# Antibody recognition of the thiamine biosynthesis protein ThiS

The target is the thiamine biosynthesis protein ThiS from unclassified Candidatus Omnitrophota.

Target sequence: MTVSINGSHRELPDGLTVEGLIQEFHLKPNSVVVEHNHQVVHRNAYPSTPVSDRDTIEIVRVVGGG

Starting antibody Fv, numbered sequentially along each chain: VH: QVQLVQSGAEVKKPGSSVKVSCKASGGRIAVERISWVRQAPGQGLEWMGWILPILDQINYAQKFQGRVIITADESSNTAYMELNSLKSEDTAVYYCAKAFRVKISDIIKAFLYAFDIWGQGTMVTVSS VL: DIVLTQTPLSLPVSLGDQASISCRSSQSLLDSDGDDKLHWYLQKPGQSPKLLIYKASNRFSGVPDRFSGSGSGTDFTLKISRVEAEDLGVYFCSQGLNPSSLTFGAGTKLELK

Predicted complex (target, then binder):
């Protein structure tokens, strides 16, 4: 599937959730904020929020842990 | 684009408190890092603290620790700054501002500790 | 806290002049990611500050190319190649290296002679 992530298009495996997407990019769930199709995704919804073809995702890492 | 609109000017007596609101539009406050910055008349800028509501992260400048409370209400899309035990030297314009989200790769942004969108400012005057 | 010292504090110019503003930091602002966490703002009279330059040398969206930032570590410079009337106001440098301690320079007032 083709997904827009932070304005860049990516080819990703079908059937990912937001949690799966975060794992794909080796990110920690408690260190990012996520918007899915202009909607806030709270962390408890990561495993149950599917990512579909042509979805728009914003992922912002909170730079923590100096 | 996110816009920030602040509550109106206030006149306060020493020893009282003030609570300034900062309402966001064109985006969700819950996923923004919102700072509060003040400017006394004819003076420079002074950072007070920030909140990132969705992660329950709050940081206060040491100077204001114990006097400032920064909160956000996701349902009203509004951040707040409350400053307690007001003194005449707290007379200033108070700004809210959001962190700039900078690309660090093709797929990841990060919050920069710089502010791309500012509220219009709220004058708080503390006088007897 | 990291202290930012701006020089000069007042910079009288004629329109069309080149202007140069210095910001010196009490500690290196070069972060472990290779970026200098030094930013520049312009505040026009009666307005909120506006971001001009982020990470020492990157122009913010919509900022004219007559503005340029340079420097690394502790010494930073903002240059305006040809001052226009809309450039008048107070310029602040700021640092955001530490998330719990953000600081600003005292400002440089760019004003007509």
């Amino acid at each position: 599937m083709t997904v827009s992530i932070n304005g860049s298009h990516r080819e990703l495996p079908d059937g990912l959730t937001v949690e799966g997407l975060i794992q794909e990019f080796h990110l920690k769930p408690n260190s990012v904020v996520v918007e899915h199709n202009h909607q806030v995704v709270h962390r408890n919804a990561y495993p149950s929020t599917p990512v579909s073809d042509r979805d728009t995702i914003e992922i912002v890492r909170v730079v923590g842990g100096g | 684009q996110v816009q920030l609109v602040q509550s109106g000017a206030e006149v306060k007596k020493p020893g009282s408190s003030v609570k300034v609101s900062c309402k966001a539009s064109g985006g969700r406050i819950a996923v923004e890092r919102i700072s509060w910055v003040r400017q006394a008349p004819g003076q420079g800028l002074e950072w007070m603290g920030w909140i990132l509501p969705i992660l329950d992260q709050i940081n206060y400048a040491q100077k204001f620790q114990g006097r400032v409370i920064i909160t956000a209400d996701e349902s009203s899309n509004t951040a707040y700054m409350e400053l307690n035990s007001l003194k005449s030297e707290d007379t200033a314009v108070y700004y809210c501002a959001k962190a700039f989200r900078v690309k660090i790769s093709d797929i990841i942004k990060a919050f920069l500790y710089a502010f791309d969108i500012w509220g219009q400012g709220t004058m708080v005057t503390v006088s007897s | 806290d990291i202290v930012l010292t701006q020089t000069p504090l007042s910079l009288p110019v004629s329109l069309g002049d080149q202007a140069s503003i210095s910001c010196r930091s009490s500690q290196s602002l070069l972060d472990s990611d290779g970026d200098d966490k030094l930013h520049w703002y312009l505040q026009k009279p009666g307005q909120s500050p506006k971001l001009l330059i982020y990470k020492a040398s990157n122009r913010f969206s919509g900022v004219p190319d007559r503005f340029s930032g340079s420097g690394s570590g502790t010494d930073f410079t903002l240059k305006i190649s040809r001052v226009e009337a809309e450039d008048l106001g107070v310029y602040f440098c700021s640092q955001g290296l530490n998330p719990s301690s953000l600081t600003f320079g005292a400002g440089t007032k760019l004003e007509l002679k």

However plausible they seem, the structures and binding effects described here are computed predictions, not measurements.

## 1. Heavy Ala110 and light Ser100

The variant combines heavy p.Ala110Glu in CDR-H3 with light p.Ser100Lys in CDR-L3. The alanine grazes target Val60, Arg61 and Val63; the serine has no lasting contact. The predicted effect is positive, and this becomes the template for further swaps. The glutamate rests against target Arg61 and Val63 and forms a salt bridge with the arginine. Since the lysine stays unengaged, charge pairing is the likelier cause, though neither swap is tested alone.

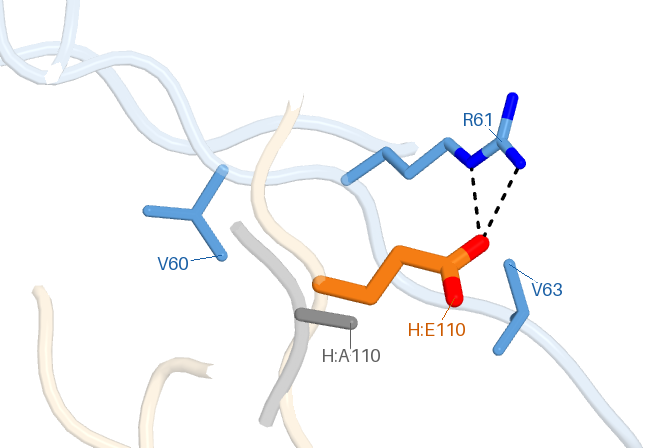
Heavy p.Ala110Glu beside target Val60, Arg61 and Val63, with the old side chain gray, the new one orange and target residues blue. Here and below, any dashes link polar atoms that lie close in one sampled model; the discussion ignores those that don't recur across predictions.

## 2. Heavy Leu55

Heavy p.Leu55Phe enlarges a CDR-H2 residue lying against target Val33 and Val62. The rank is essentially unchanged, and the template stays. The ring adds target Val32, but heavy Ile54 loses target Val33, suggesting an even trade of nonpolar contact.

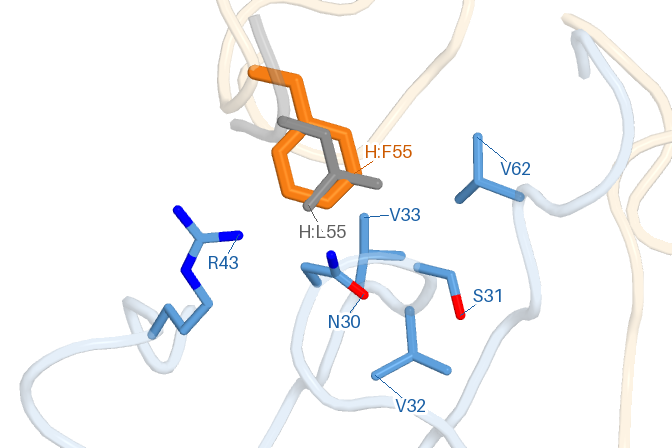
Heavy p.Leu55Phe near target Val32, Val33 and Val62.

## 3. Heavy Arg101 and Phe111

Heavy p.Arg101Asp and p.Phe111Leu both alter CDR-H3. The arginine forms salt bridges with target Glu35 and Glu58 and touches Val60. The phenylalanine covers target Val33, Val60 and Val62 and pairs backbones with Arg61. The predicted loss is large, and the antibody can no longer be placed reliably. An acid facing acids and a smaller hydrophobic side chain may both contribute.

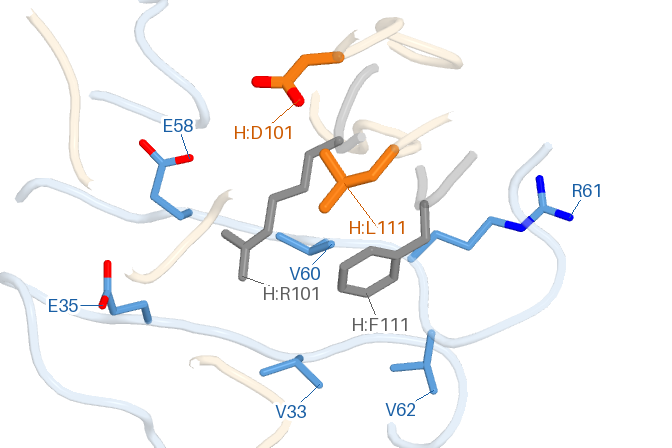
Heavy p.Arg101Asp and p.Phe111Leu with target Val33, Glu35, Glu58, Val60 and Val62.

## 4. Heavy Arg28 and Leu55

Heavy p.Arg28Ile changes a CDR-H1 neighbor of target Val40, while heavy p.Leu55Asp replaces the leucine on target Val33 and Val62. The variant ranks level with the template and is set aside. The isoleucine meets target Gln39 and Val40, and the aspartate forms a salt bridge with target Arg43. Lost packing by heavy Leu52 and Ile54 may offset these additions.

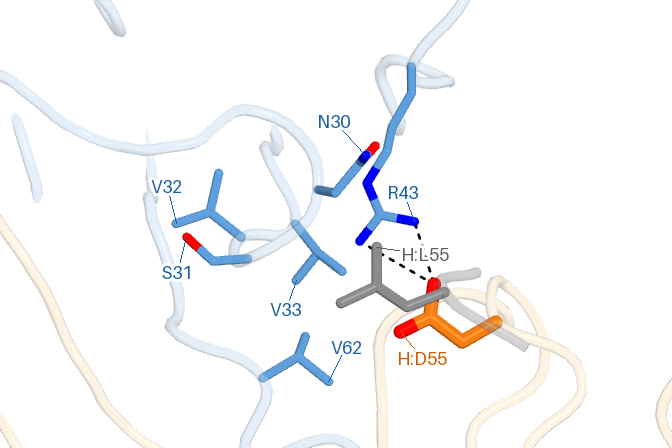
Heavy p.Leu55Asp near target Val33, Arg43 and Val62.

## 5. Heavy Leu52, Ile54 and Leu55

Heavy p.Leu52Gly, p.Ile54Leu and p.Leu55Gly remodel CDR-H2. All three original residues touch target Val33; the leucines also reach Val62, and the isoleucine His42. The predicted effect is neutral, leaving the template in place. The glycines disengage, but the new leucine spans target Val33, Val40 and His42. Neighbors appear to compensate: heavy Pro53 takes over target Val33 and Val62, and heavy Asp56 pairs with target Arg43.

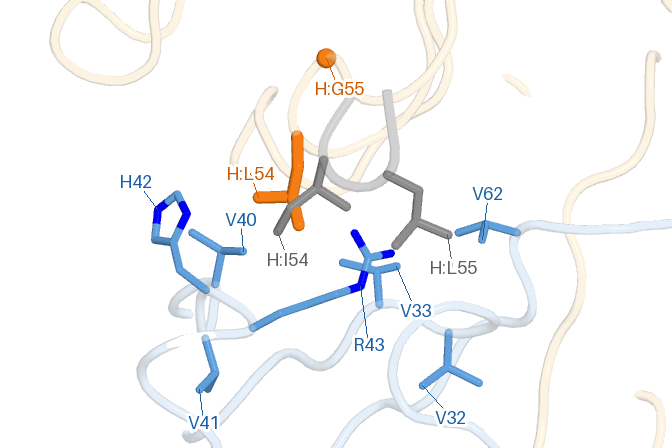
Heavy p.Ile54Leu and p.Leu55Gly with target Val33, Val40, His42 and Val62.

## 6. Heavy Arg33 and Arg101

Heavy p.Arg33Lys alters a CDR-H1 residue that skims target Val62, and heavy p.Arg101Asn removes the partner of target Glu35, Glu58 and Val60. This variant ranks far lower and yields no trustworthy arrangement of the complex. A short, polar asparagine may supply neither charge pairing nor nonpolar contact, although the lysine's share is unknown.

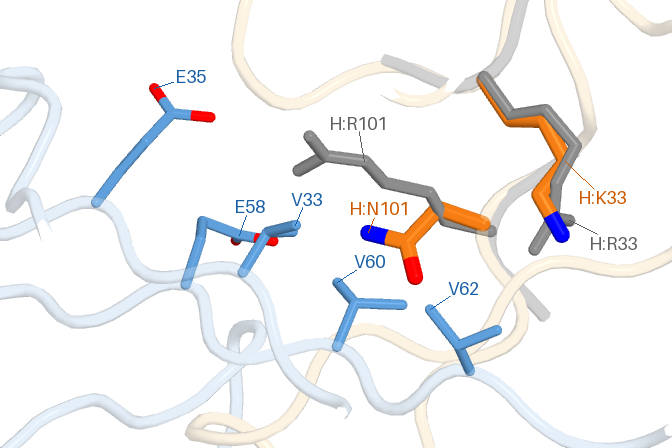
Heavy p.Arg33Lys and p.Arg101Asn, laid onto the template's pose, near target Glu35, Glu58, Val60 and Val62.

## 7. Heavy Val31, light Pro99 and light Lys100

Heavy p.Val31Lys in CDR-H1 accompanies light p.Pro99Leu and p.Lys100Gln. The valine contacts target Val33, Glu35 and Val40, the proline meets target Gly65, and the old lysine is unengaged. By the model, the variant is less likely to bind. The leucine reaches target Gly64 and Gly65, while the glutamine finds no partner. Heavy Lys31 leaves target Val33 and forms a salt bridge with Glu35, while heavy Arg101 loses its own. The new charge may merely displace an existing one at the expense of packing.

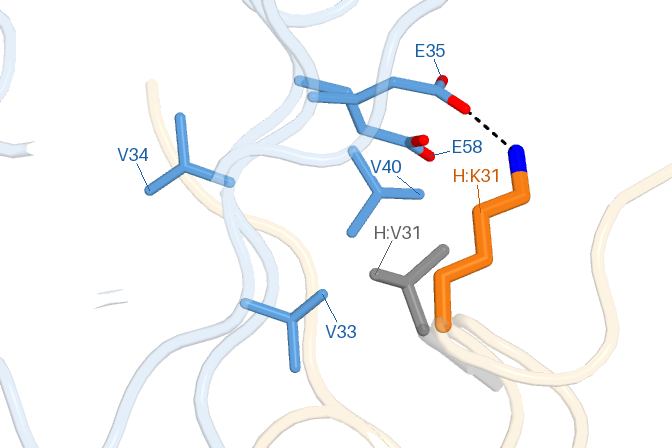
Heavy p.Val31Lys beside target Val33, Glu35 and Val40.

## 8. Light Pro99

Light p.Pro99Thr replaces the CDR-L3 proline resting on target Gly65. Neither gain nor loss is predicted, so the template stands. The threonine makes no persistent contact, suggesting that this touch on the target's glycine tail matters little.

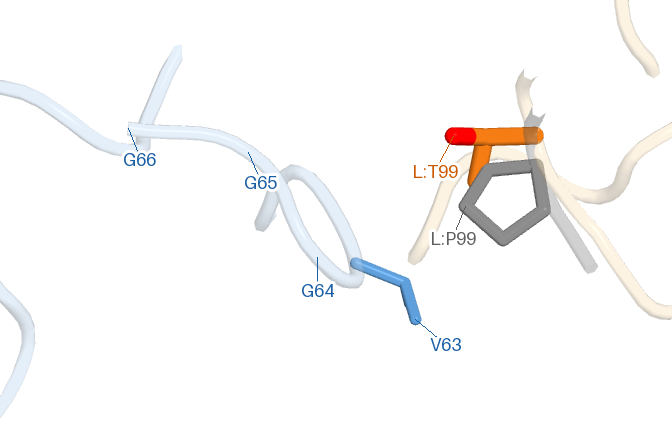
Light p.Pro99Thr near target Gly64, Gly65 and Gly66.

## 9. Heavy Arg33

Heavy p.Arg33Gln removes a positive charge that only brushes target Val62. The variant ranks better and becomes the template. Glutamine is equally peripheral, but heavy Gln57 and Tyr113 gain hydrogen bonds to the backbone of target Gly65 and Val63, respectively. The benefit seems indirect, perhaps because a smaller, neutral residue lets neighboring loops settle.

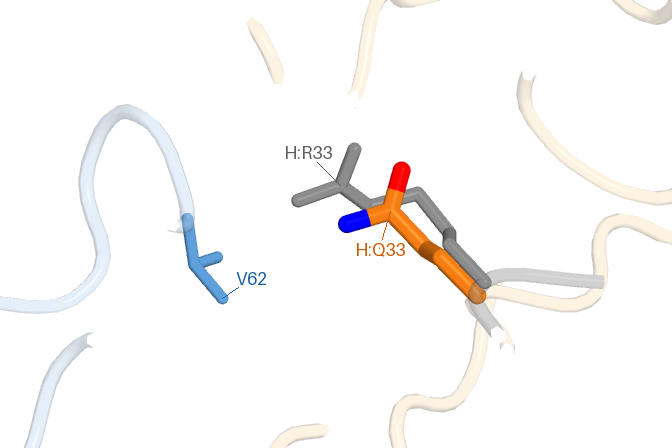
Heavy p.Arg33Gln beside target Val62.

## 10. Heavy Leu52, Ile54 and Leu55

Heavy p.Leu52Pro, p.Ile54Leu and p.Leu55Asn change the cluster around target Val33. In this template, the old residues also meet target Val62, His42 and the Asn30–Ser31 segment, respectively. The predicted effect is negative. Proline and asparagine disengage, the new leucine touches target Val33 and Arg43, and heavy Pro53 again fills in. Because glycines are tolerated here, the cost may lie in wider rearrangement: heavy Gln57, Arg101 and Lys103 all lose polar contacts.

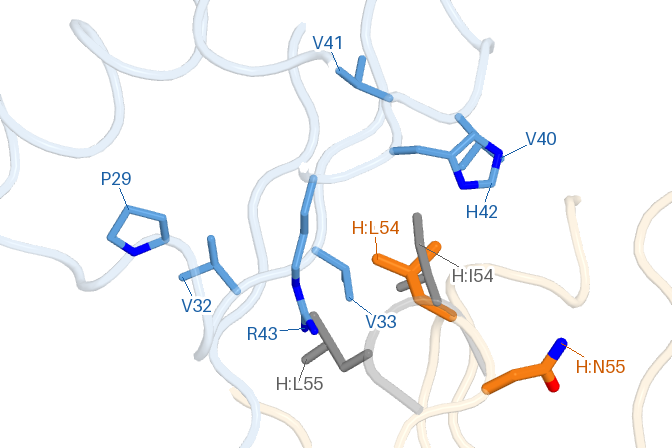
Heavy p.Ile54Leu and p.Leu55Asn with target Val33, His42 and Arg43.

## 11. Heavy Gln33 and Tyr113

Heavy p.Gln33Phe and p.Tyr113Met replace the glutamine skirting target Val62 and the CDR-H3 tyrosine bonded to the backbone of target Val63. The ranking holds steady, and neither swap is kept. The phenylalanine settles against target Val62, while the methionine makes no stable contact. Added packing may balance the hydrogen bonds lost from heavy Tyr113 and Gln57.

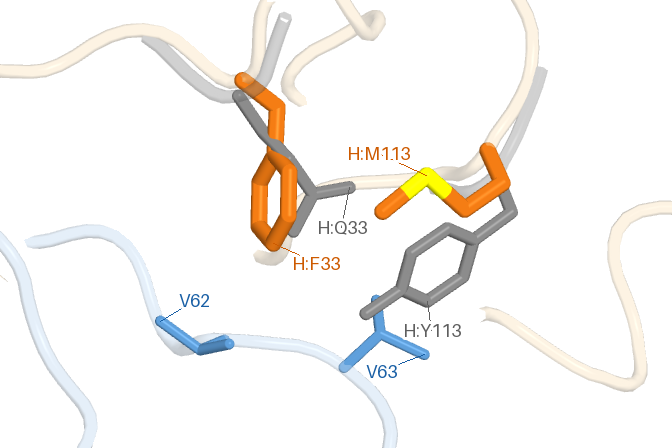
Heavy p.Gln33Phe and p.Tyr113Met near target Val62 and Val63.

## 12. Heavy Ile104, Ser105 and Ile107

Heavy p.Ile104Gln, p.Ser105Pro and p.Ile107Gly alter the middle of CDR-H3. Heavy Ile104 grazes target Arg61, and the serine is unengaged. Heavy Ile107 lies against target Ile5, Arg10 and Phe25, its backbone hydrogen-bonded to Asn6. The result is a predicted gain, and all three swaps enter the template.

The glutamine remains marginal, the proline has no partner, and the glycine keeps only the backbone bond. However, heavy Asp106 gains a salt bridge with target Arg61 and shifts its backbone bond from target Ser8 to Arg10, while heavy Ile108 picks up target Phe25. Rigid proline and flexible glycine may together favor a better-fitting turn, but no single swap can be credited.

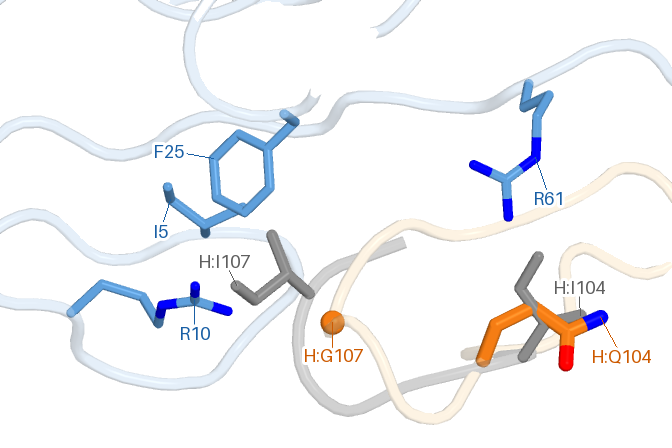
Heavy p.Ile104Gln and p.Ile107Gly with target Ile5, Arg10, Phe25 and Arg61.

## 13. Heavy Phe111

Heavy p.Phe111Asp puts an acid in place of the ring covering target Val33, Val60 and Val62. The variant ranks far worse. Aspartate only skims target Val60 and Arg61, and the backbone pairing with Arg61 disappears. The likely reason is that a small charged group cannot cover these valines and is costly to bury against them.

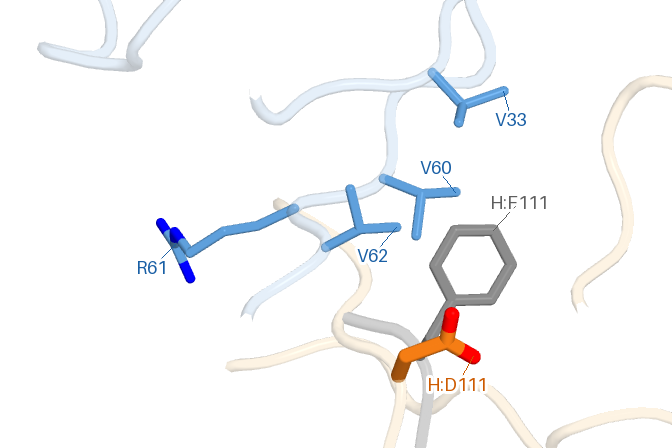
Heavy p.Phe111Asp beside target Val33, Val60, Arg61 and Val62.

## 14. Heavy Phe111 again

Heavy p.Phe111Leu, now alone, replaces the ring on those same target valines with an aliphatic group. Binding is less likely, by the model. Leucine preserves the backbone bond to target Arg61 and contact with Val62, but gives up Val33 and Val60. Nonpolar character apparently limits the damage, while spanning the patch takes a broader side chain.

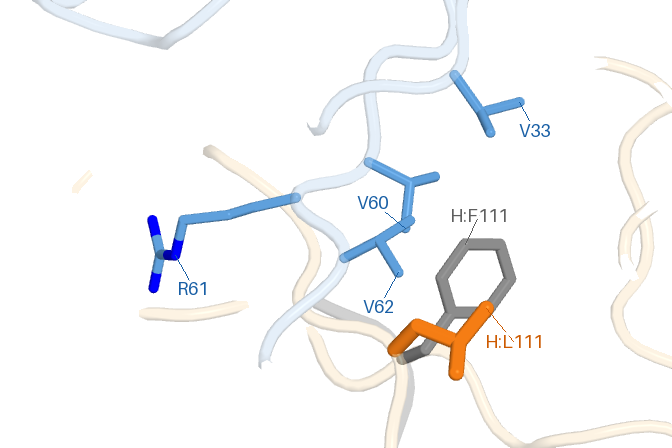
Heavy p.Phe111Leu beside target Val33, Val60, Arg61 and Val62.

## 15. Heavy Leu52 and Arg101

Heavy p.Leu52Tyr enlarges a residue on target Val33, and heavy p.Arg101Leu replaces the partner of target Glu35 and Val60. A predicted loss follows. The tyrosine adds target Val62, and the leucine retains Val60 without the salt bridge. Heavy Arg28 turns from target Val40 to Glu35, while heavy Val31 loses target Val33 and Glu35. This disturbance of CDR-H1 may be the cost, though either swap could cause it.

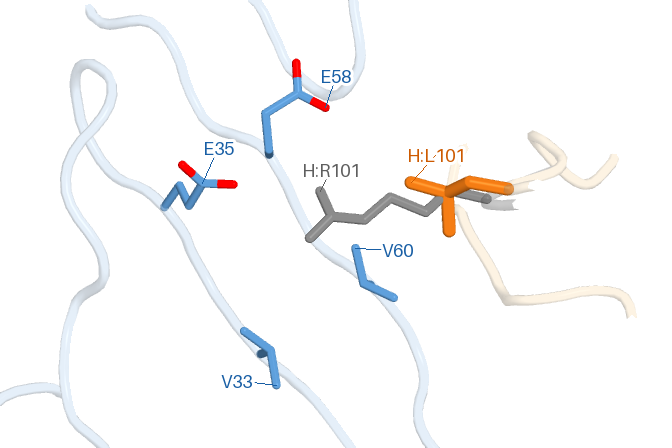
Heavy p.Arg101Leu near target Glu35, Glu58 and Val60.

## 16. Heavy Lys103

Heavy p.Lys103Leu removes a CDR-H3 lysine that hydrogen-bonds to target Ser8 and the backbone of Asn6. The variant ranks about the same and is not adopted. Leucine scarcely reaches target Asn6, so the lost bonds seem to add little, perhaps because water competes for them.

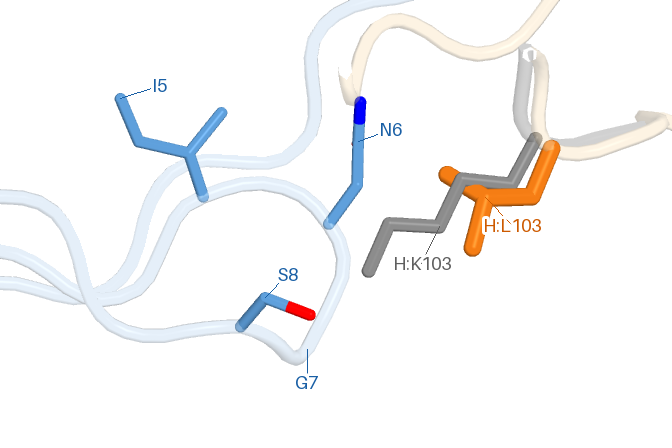
Heavy p.Lys103Leu beside target Asn6 and Ser8.

## 17. Heavy Ile108 and Tyr113

Heavy p.Ile108Met changes the residue nestled among target Phe25, Leu27, Ile59 and Arg61. Heavy p.Tyr113Phe removes the hydroxyl from the tyrosine bonded to target Val63. Together they rank lower. Methionine keeps the same neighbors, while phenylalanine disengages. Other variants lose that hydrogen bond without penalty, so methionine's shape or flexibility may matter, but the contacts do not settle the question.

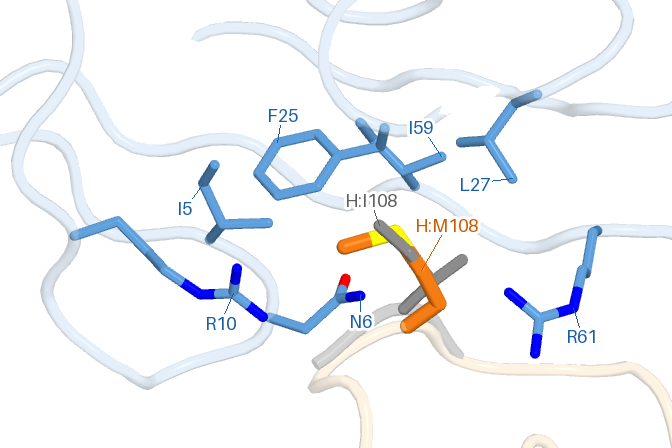
Heavy p.Ile108Met among target Phe25, Leu27, Ile59 and Arg61.

## 18. Heavy Arg101 and Tyr113

Heavy p.Arg101Pro and p.Tyr113Thr replace the arginine on target Glu35 and Val60 and the tyrosine bonded to target Val63. The predicted effect is neutral, and the template is retained. Proline still meets target Val60, but the salt bridge and hydrogen bond vanish. Neither therefore appears indispensable. Loop stiffening may compensate, as may new contacts of heavy Leu52 and Lys103 with target Val62 and Asn6, respectively.

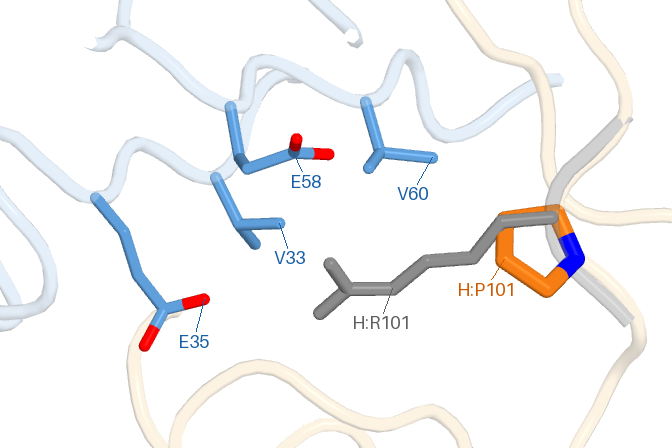
Heavy p.Arg101Pro near target Glu35, Glu58 and Val60.

## The resulting design

Variant 12 is the best overall and ranks far higher than the starting antibody. It carries heavy p.Arg33Gln, p.Ile104Gln, p.Ser105Pro, p.Ile107Gly and p.Ala110Glu, with light p.Ser100Lys.

Final sequence: VH: QVQLVQSGAEVKKPGSSVKVSCKASGGRIAVEQISWVRQAPGQGLEWMGWILPILDQINYAQKFQGRVIITADESSNTAYMELNSLKSEDTAVYYCAKAFRVKQPDGIKEFLYAFDIWGQGTMVTVSS VL: DIVLTQTPLSLPVSLGDQASISCRSSQSLLDSDGDDKLHWYLQKPGQSPKLLIYKASNRFSGVPDRFSGSGSGTDFTLKISRVEAEDLGVYFCSQGLNPKSLTFGAGTKLELK

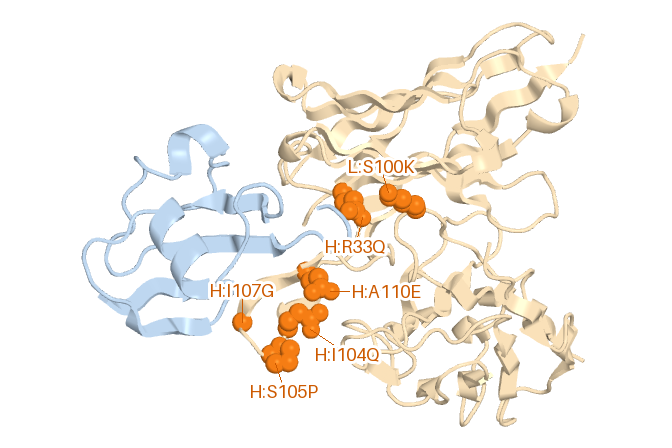
The whole final complex, with the target pale blue, the antibody pale orange and side chains that differ from the start as orange spheres.

## What ThiS wants from a binder

The predictions favor an interface carried by CDR-H3 along the target's Glu58–Arg61 strand. Heavy Lys109 and Phe111 pair with its backbone, and the lysine also forms a salt bridge with target Glu58. The clearest preference is for a broad aromatic side chain at heavy 111, covering target Val33, Val60 and Val62.

Higher-ranking designs also place acids at heavy 106 and 110 near target Arg61, glutamine in place of arginine at heavy 33, and the combination of heavy Gln104, Pro105 and Gly107. Branched nonpolar residues at heavy 31 and 108 seem worth keeping, though the evidence comes from combined swaps. Arginine suits heavy 101, between target Glu35 and Val60, and proline is tolerated there in one combination.

Heavy 103, light 99 and, within limits, CDR-H2 and heavy 113 allow more freedom. The predictions disfavor an acid or a smaller side chain at heavy 111, along with the combinations that put aspartate, asparagine or leucine at heavy 101, or a competing lysine at heavy 31.